# Mutating a minibinder against a sigma-70 region 2 protein

The target was the RNA polymerase sigma-70 region 2 domain-containing protein from Dictyobacter.

Target sequence, possibly a single domain: MNPIKTVDIMQLTNDFEKTFVEIEHVYRPRFQNVVYCLIGNTQATEEILNEIFSRAYNMLGQCSAIQLKRINVDQWLCTLALNVTNTWLSTHANLIYDTTSLSSLAS

Starting binder: MSLIPIVQQFLRGEADKSHQDEFKEKIKELKEILSNDDAIEKLKKEFEEDGLFFKNVKDVRKFLKALIKLLSNLVKRFEKE

Predicted complex (target, then binder):
């Protein structure tokens, strides 16, 4: 199975700004699909995505190289995305889905 | 309970029709958990071990209901393919 484009996360220690831009570029479309499925609102999905990557930027920017080697950053990002989405759901229940089709969830 | 790996499959864009039967079984499991306060509290602790934090049991219920809705919609879509 051929992998889709991936990011060498350990490059965060060598060039944080460039590597984080690549991380967001790769992960944002993936998270958008799932977050929109959970939330059903385009504007709310964009707000959640912005918060996910703002928090990721700040938190990863504070990590040492040793800390980065000890964590699975891919899994950590997925968990962060769920935590931000869940916080939003806790405070913004019952939004009406927009008219966008769910067919955009192609696996 | 192995909910986190399933959601991570969704976040990575790896969920497809081959997971349909697993999703149906998880929907059944989630609905059983929603009817049992002790099961929800246990699940909250399991989530915390994986780094997913909730303020209270009520928030876990909201998340589980949203997850059931997500899985149910995907199962419907897979059945129409």
């Amino acid at each position: 199975m051929n992998p889709i484009k991936t990011v060498d996360i350990m490059q965060l220690t060598n060039d944080f700004e460039k590597t984080f831009v690549e991380i967001e570029h790769v992960y944002r479309p993936r998270f958008q699909n799932v977050v929109y499925c959970l939330i059903g609102n385009t504007q709310a999905t964009e707000e959640i995505l912005n918060e996910i990557f703002s928090r990721a930027y700040n938190m990863l920017g504070q990590c040492s190289a040793i800390q980065l080697k000890r964590i699975n950053v891919d899994q950590w990002l997925c968990t962060l995305a769920l935590n931000v989405t869940n916080t939003w759901l806790s405070t913004h229940a019952n939004l009406i889905y927009d008219t966008t089709s769910l067919s955009s969830l192609a696996s | 309970m192995s909910l986190i790996p399933i959601v991570q499959q969704f976040l990575r864009g790896e969920a497809d029709k081959s997971h349909q039967d697993e999703f149906k079984e998880k929907i059944k499991e989630l609905k059983e958990i929603l009817s049992n306060d002790d099961a929800i509290e246990k699940l909250k602790k399991e989530f915390e071990e994986d780094g997913l934090f909730f303020k209270n049991v009520k928030d876990v219920r909201k998340f589980l209901k949203a997850l059931i809705k997500l899985l149910s919609n995907l199962v419907k879509r897979f059945e129409k393919e």

All structures, and each mutation's effect on binding, were computed rather than measured.

## The helical surface around target Leu82

Trial 1 changed binder valine 7 to leucine, aspartate 21 to lysine, lysine 58 to arginine and leucine 67 to valine. The combination ranked better and became the parent sequence. The starting binder had no reliable placement, but now Leu7 in helix 1 rested against target Leu82, while Val67 grazed target Leu38. Lys21 and Arg58 made no lasting contact. The longer leucine may have helped, although no mutation was tested alone.

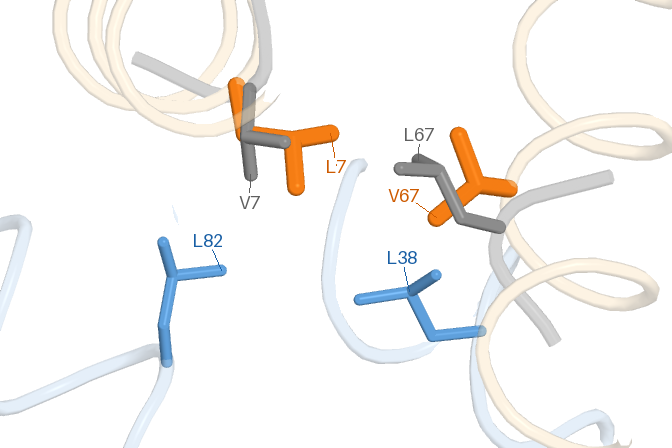
Valine 7 to leucine and leucine 67 to valine, with old side chains gray, new ones orange, and target Leu38 and Leu82 blue. Only one of the repeated predictions is pictured each time, with dashes for its possible hydrogen bonds; some don't hold up in repeat predictions, and the text doesn't count them.

In trial 2, leucine 52 to serine with lysine 62 to tyrosine was strongly disfavored by the calculation. Loop residue Leu52 had lain against target Leu82 and Asn83, while Lys62 in helix 4 brushed target Leu89 and Ala93. The mutant could not be placed confidently, possibly because serine covers little hydrophobic surface.

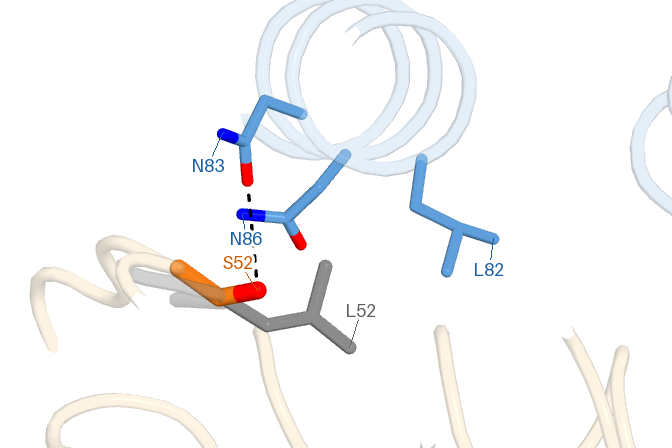
Leucine 52 to serine, with target Leu82, Asn83 and Asn86.

Trial 3 combined phenylalanine 10 to methionine, leucine 11 to phenylalanine, aspartate 59 to glutamate and alanine 66 to serine, and ranked worse. Previously, Leu11 nestled among target Phe31, Val34, Cys78 and Leu82, Phe10 met target Val34, Asp59 hydrogen-bonded to target Ser90, and Ala66 met target Leu38. No dependable complex emerged to show which mutation mattered.

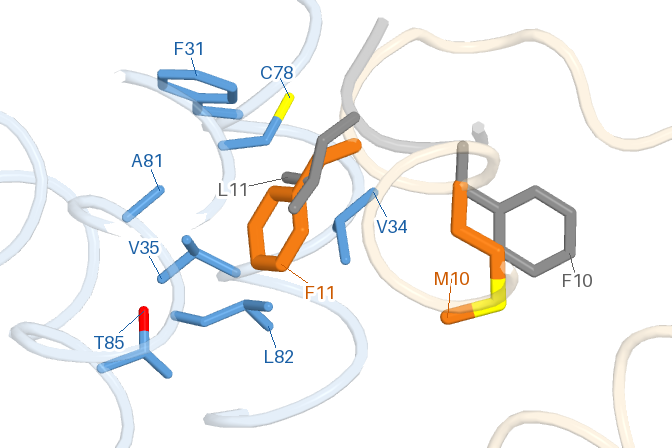
Leucine 11 to phenylalanine and phenylalanine 10 to methionine, with target Phe31, Val34, Cys78 and Leu82.

Lysine 55 to arginine, in trial 4, left the ranking about level and was not kept. Both positively charged side chains only skimmed target Ser90 from the loop.

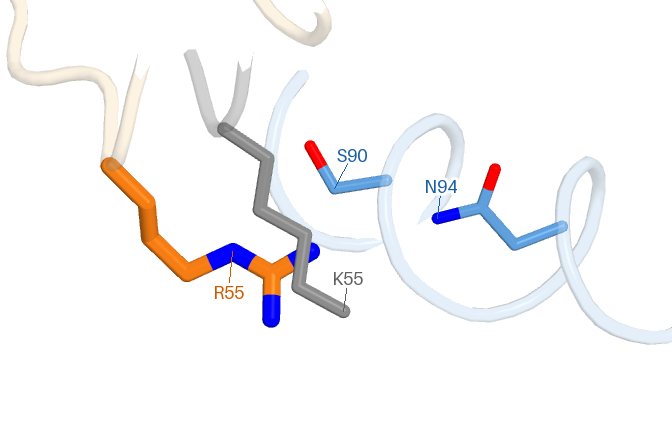
Lysine 55 to arginine, with target Ser90 and Asn94.

Trial 5 changed isoleucine 4 to arginine, leucine 11 to phenylalanine, phenylalanine 54 to proline and phenylalanine 63 to methionine. It was inferior by the score, and its placement was uncertain. Phe54 had leaned on target Asn86, while Ile4 lightly touched target Leu82 and Phe63 grazed target Asn86 and Leu89. A ring may be too bulky for the site Leu11 occupied, but that mutation was never isolated.

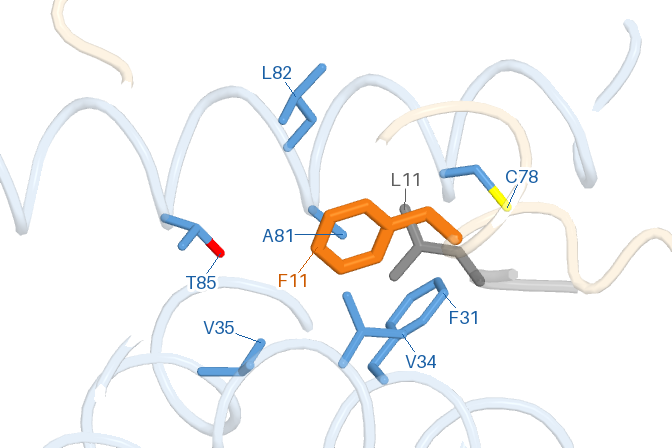
Leucine 11 to phenylalanine, with target Phe31, Val34, Cys78 and Leu82.

Trial 6, phenylalanine 10 to leucine with leucine 52 to lysine, ranked far worse. The old residues had packed against target Val34 and against target Leu82 and Asn83, respectively, and no convincing arrangement replaced those contacts. Putting a charge beside target Leu82 was a plausible cause.

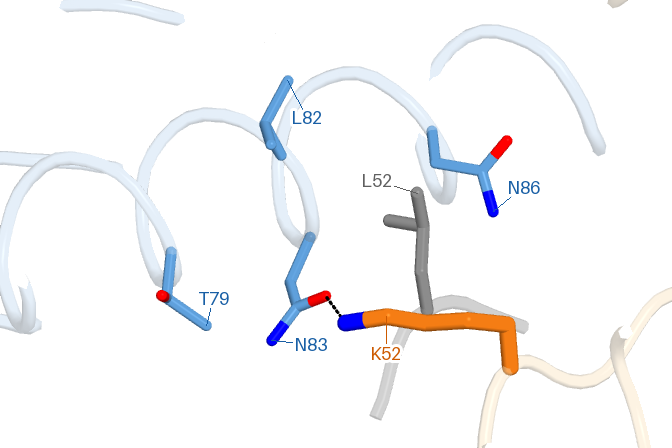
Leucine 52 to lysine, with target Leu82 and Asn83.

## Polar contacts and the flank of binder helix 1

In trial 7, arginine 12 to glutamine plus aspartate 59 to asparagine was disfavored. Arg12 had formed a salt bridge with target Asp74 and a backbone hydrogen bond to target Arg30, while Asp59 bonded to target Ser90. With both charges removed, the binder had no clear position. Glutamine cannot form that salt bridge, though either mutation could have been responsible.

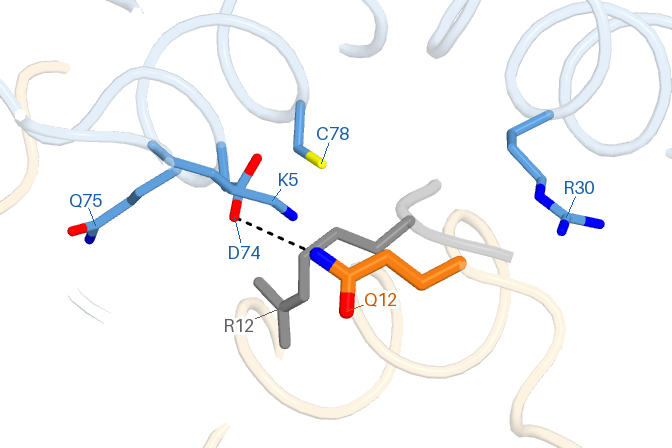
Arginine 12 to glutamine, with target Arg30 and Asp74.

Trial 8 changed aspartate 50 to isoleucine in helix 3 and ranked worse. The aspartate had only grazed target Thr79, so the contacts did not explain why the modelled complex became unreliable.

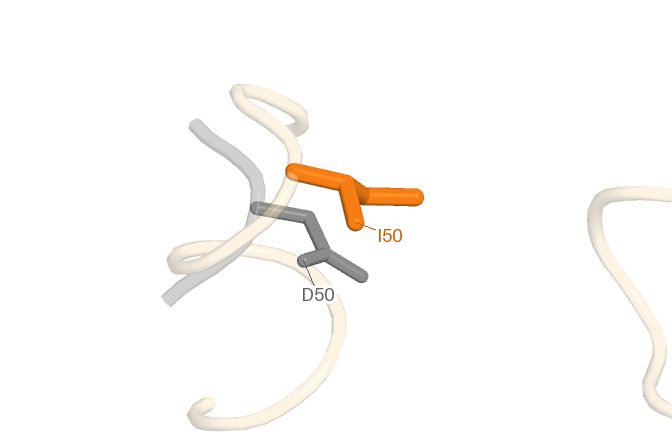
Aspartate 50 to isoleucine, with no target residue near enough to draw.

Glutamine 8 to isoleucine, in trial 9, was superior by the score and was carried forward. Gln8 had packed against target Cys78 and hydrogen-bonded to target Thr79, whereas Ile8 kept only the packing. A nonpolar side chain beside the cysteine was apparently worth more than the bond, perhaps because glutamine must shed water to enter an interface.

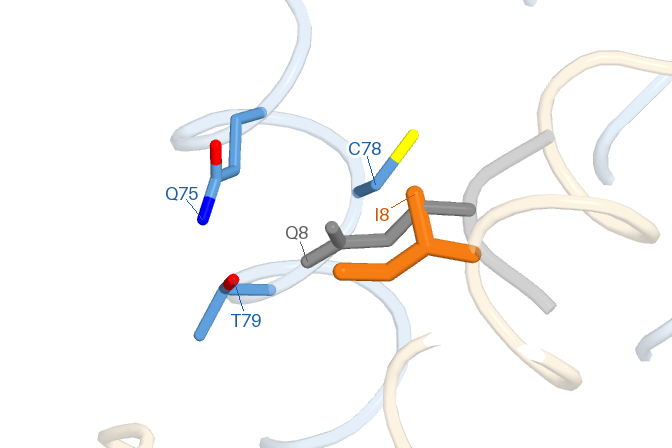
Glutamine 8 to isoleucine, with target Gln75, Cys78 and Thr79.

Trial 10 changed phenylalanine 10 to alanine, which ranked far better and entered the parent sequence. By then Phe10 only brushed target Val34, as did its replacement. The gains were in helix 4, where Lys62 hydrogen-bonded to the backbone of target Leu89 and Leu70 settled against target Val34. Removing the ring may have let that helix seat more closely.

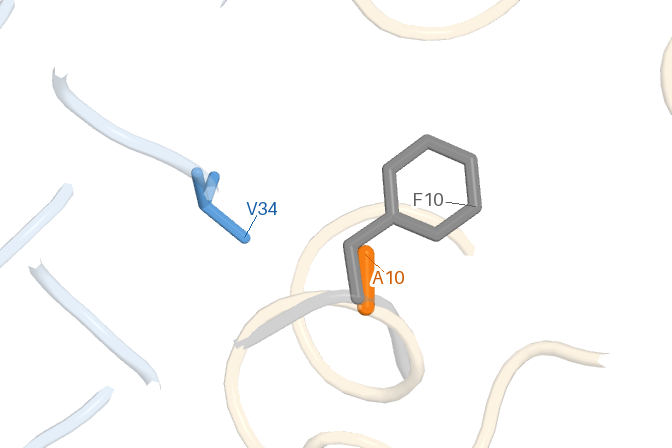
Phenylalanine 10 to alanine, with target Val34.

## The binder's loop and helix 4

Trial 11, asparagine 56 to aspartate, ranked about the same and was not adopted. Neither loop residue held a contact with the target. The bond from Lys62 to the backbone of target Leu89 disappeared, suggesting that it contributed little.

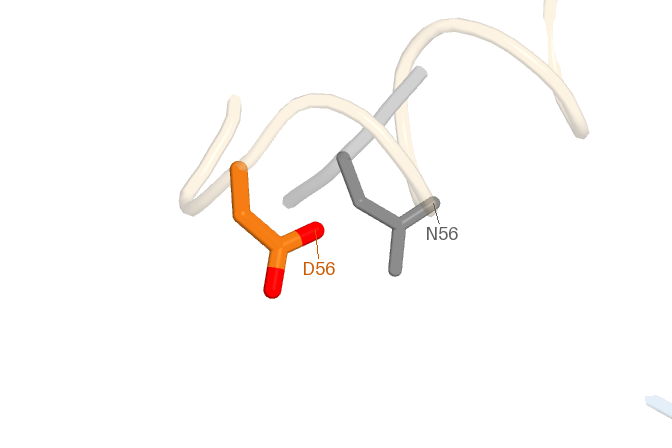
Asparagine 56 to aspartate, with no target residue in drawing range.

Trial 12 brought together phenylalanine 53 to methionine, aspartate 59 to tyrosine, lysine 62 to aspartate and arginine 77 to isoleucine. The calculation strongly disfavored it. The binder shifted, and position 53 lost its backbone hydrogen bonds to target Asn83 and Asn86. Tyr59 touched target Ser90 without bonding, Asp62 left target Leu89, and Ile77 lacked the arginine's faint contacts with target Asn33 and Cys37. New packing of Phe63 against target Asn86 evidently did not compensate.

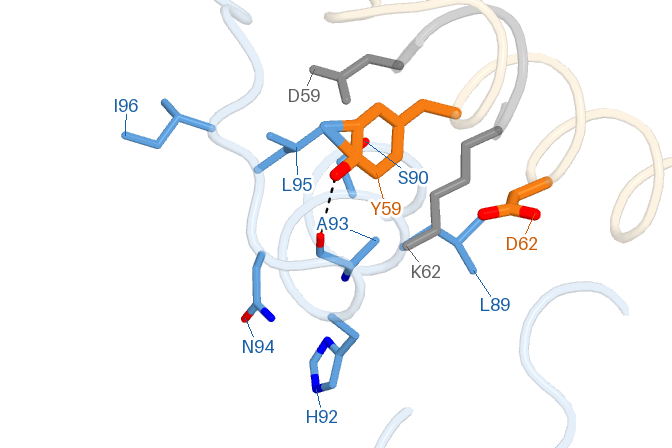
Aspartate 59 to tyrosine and lysine 62 to aspartate, with target Leu89, Ser90 and Ala93.

Alanine 66 to tyrosine, in trial 13, was far inferior by the score. Alanine had sat against target Leu38, and tyrosine reached target Leu89 as well. The added contact did not explain the drop, but a large ring might crowd helices that a methyl group allows to lie close.

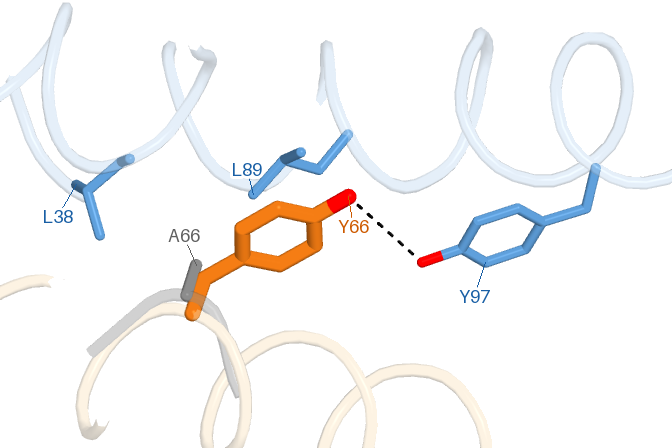
Alanine 66 to tyrosine, with target Leu38, Leu89 and Tyr97.

Trial 14 paired leucine 52 to valine with lysine 62 to isoleucine. It was favored, and both mutations joined the parent sequence. Val52 stayed against target Leu82 but no longer packed against target Asn83. Ile62 gave up the lysine's hydrogen bond and covered target Leu89 and Ala93, while Ile4 gained packing against target Leu82. Better hydrophobic fit was a likely reason, though neither mutation could be credited alone.

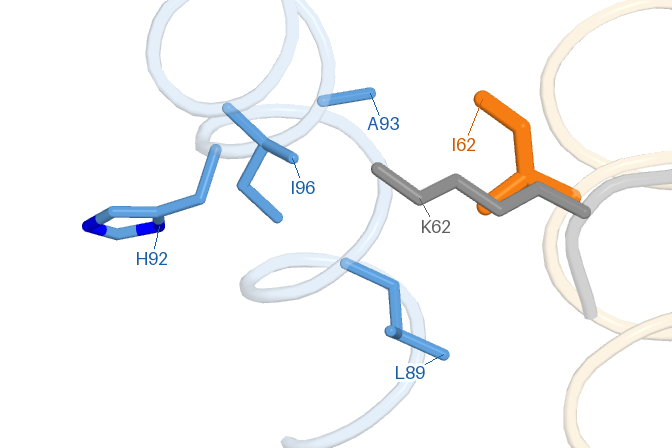
Lysine 62 to isoleucine, with target Leu89 and Ala93.

In trial 15, aspartate 59 to proline ranked worse. Proline still rested on target Ser90 but lacked the hydrogen bond, a loss that probably outweighed new packing between Phe63 and target Leu89.

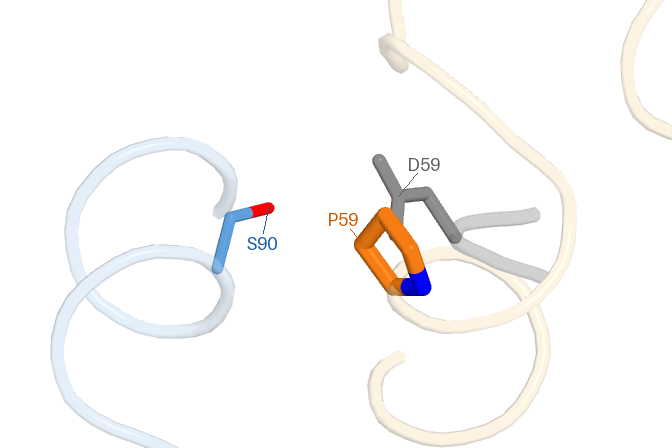
Aspartate 59 to proline, with target Ser90.

## Target Asn83 and the interface margins

Trial 16 changed isoleucine 4 to tyrosine and phenylalanine 54 to arginine, and was heavily disfavored. Tyr4 stayed on target Leu82 and hydrogen-bonded to target Thr79, Arg12 bonded to target Gln75, and Asn73 met target Cys37. However, Arg54 left target Asn86, the backbones of Gly51 and Phe53 lost their bonds to target Asn83, and Asp59 lost its bond to target Ser90. Anchoring the loop seemed to matter more than those additions.

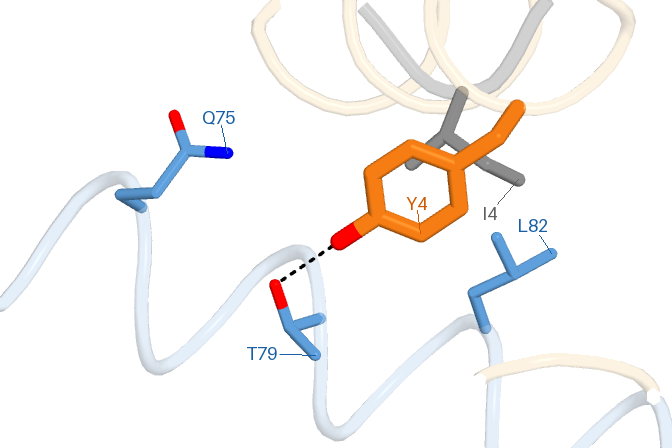
Isoleucine 4 to tyrosine, with target Gln75, Thr79 and Leu82.

Glutamine 20 to isoleucine, in trial 17, was essentially neutral and was not retained. This helix 2 position made no persistent target contact with either side chain.

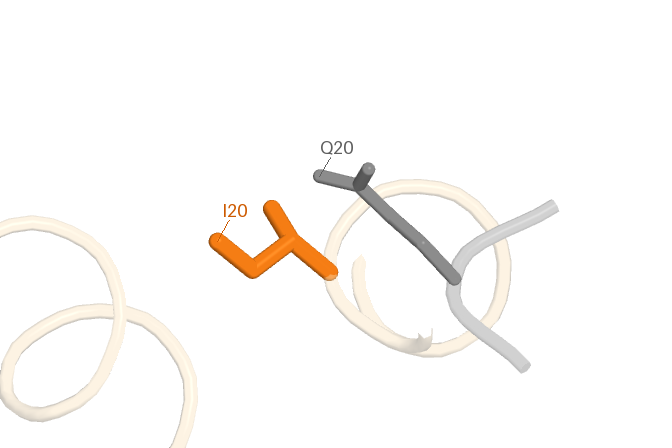
Glutamine 20 to isoleucine, with no target residue close enough to show.

Trial 18, valine 52 to asparagine, ranked far worse. Packing against target Leu82 gave way to a glancing contact with target Asn83, which lost its hydrogen bond with the backbone of binder Phe53. This single mutation supported what serine and lysine had suggested: position 52 probably needs a hydrophobic side chain to hold the loop down.

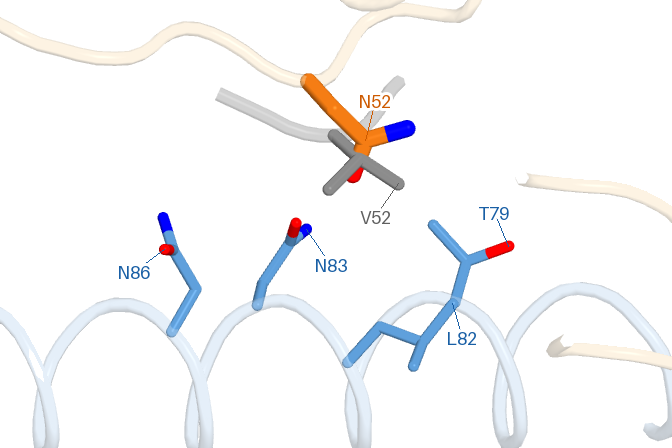
Valine 52 to asparagine, with target Leu82 and Asn83.

In trial 19, lysine 69 to arginine roughly tied with the parent sequence and was not kept. From helix 4, the lysine had skimmed target Cys37 and Gly40. Arginine hydrogen-bonded to the backbone of target Leu38 without evident benefit, perhaps because water competes for such bonds.

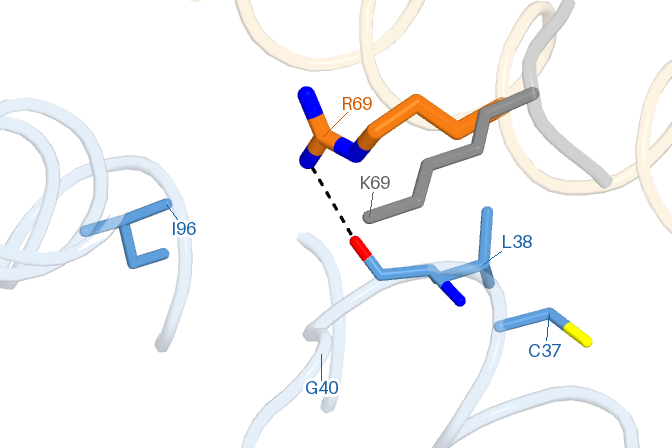
Lysine 69 to arginine, with target Cys37, Leu38 and Gly40.

## What this target wants from a binder

The best design came from trial 14 and also carried the mutations of trials 1, 9 and 10. It ranked far better than the start and had a confidently predicted interface.

Final binder: MSLIPILIQALRGEADKSHQKEFKEKIKELKEILSNDDAIEKLKKEFEEDGVFFKNVRDVRIFLKAVIKLLSNLVKRFEKE

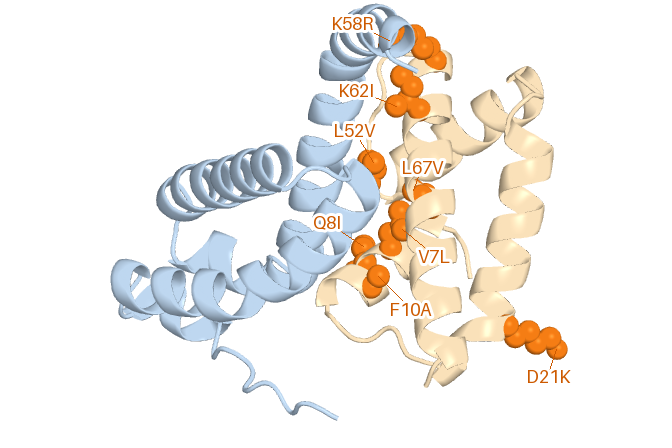
The final complex, with the target pale blue, the binder pale orange and side chains that differ from the start as orange spheres.

The predictions favored aliphatic side chains around target Cys78 and Leu82, supplied by binder Ile4, Leu7, Ile8, Leu11 and Val52, with Leu11 also reaching target Phe31, Val34 and Ala81. Helix 4 extended this nonpolar surface, placing Ile62 against target Leu89 and Ala93, and Leu70 against target Val34, Cys37 and Leu38. At binder positions 10 and 66, alanine was much preferred to the aromatic alternative.

The favored design also kept specific polar contacts: Arg12 paired with target Asp74, Asp59 bonded to target Ser90, and the backbones of Gly51 and Phe53 held target Asn83. Nearby, binder Phe54 and Phe63 lay against target Asn86.

The calculations argued against a polar residue at binder position 52, tyrosine at 66, proline at 59, isoleucine at 50, and mutations that detached the loop from target Asn83. Extra hydrogen bonds at the margins did not, by themselves, ensure stronger predicted binding.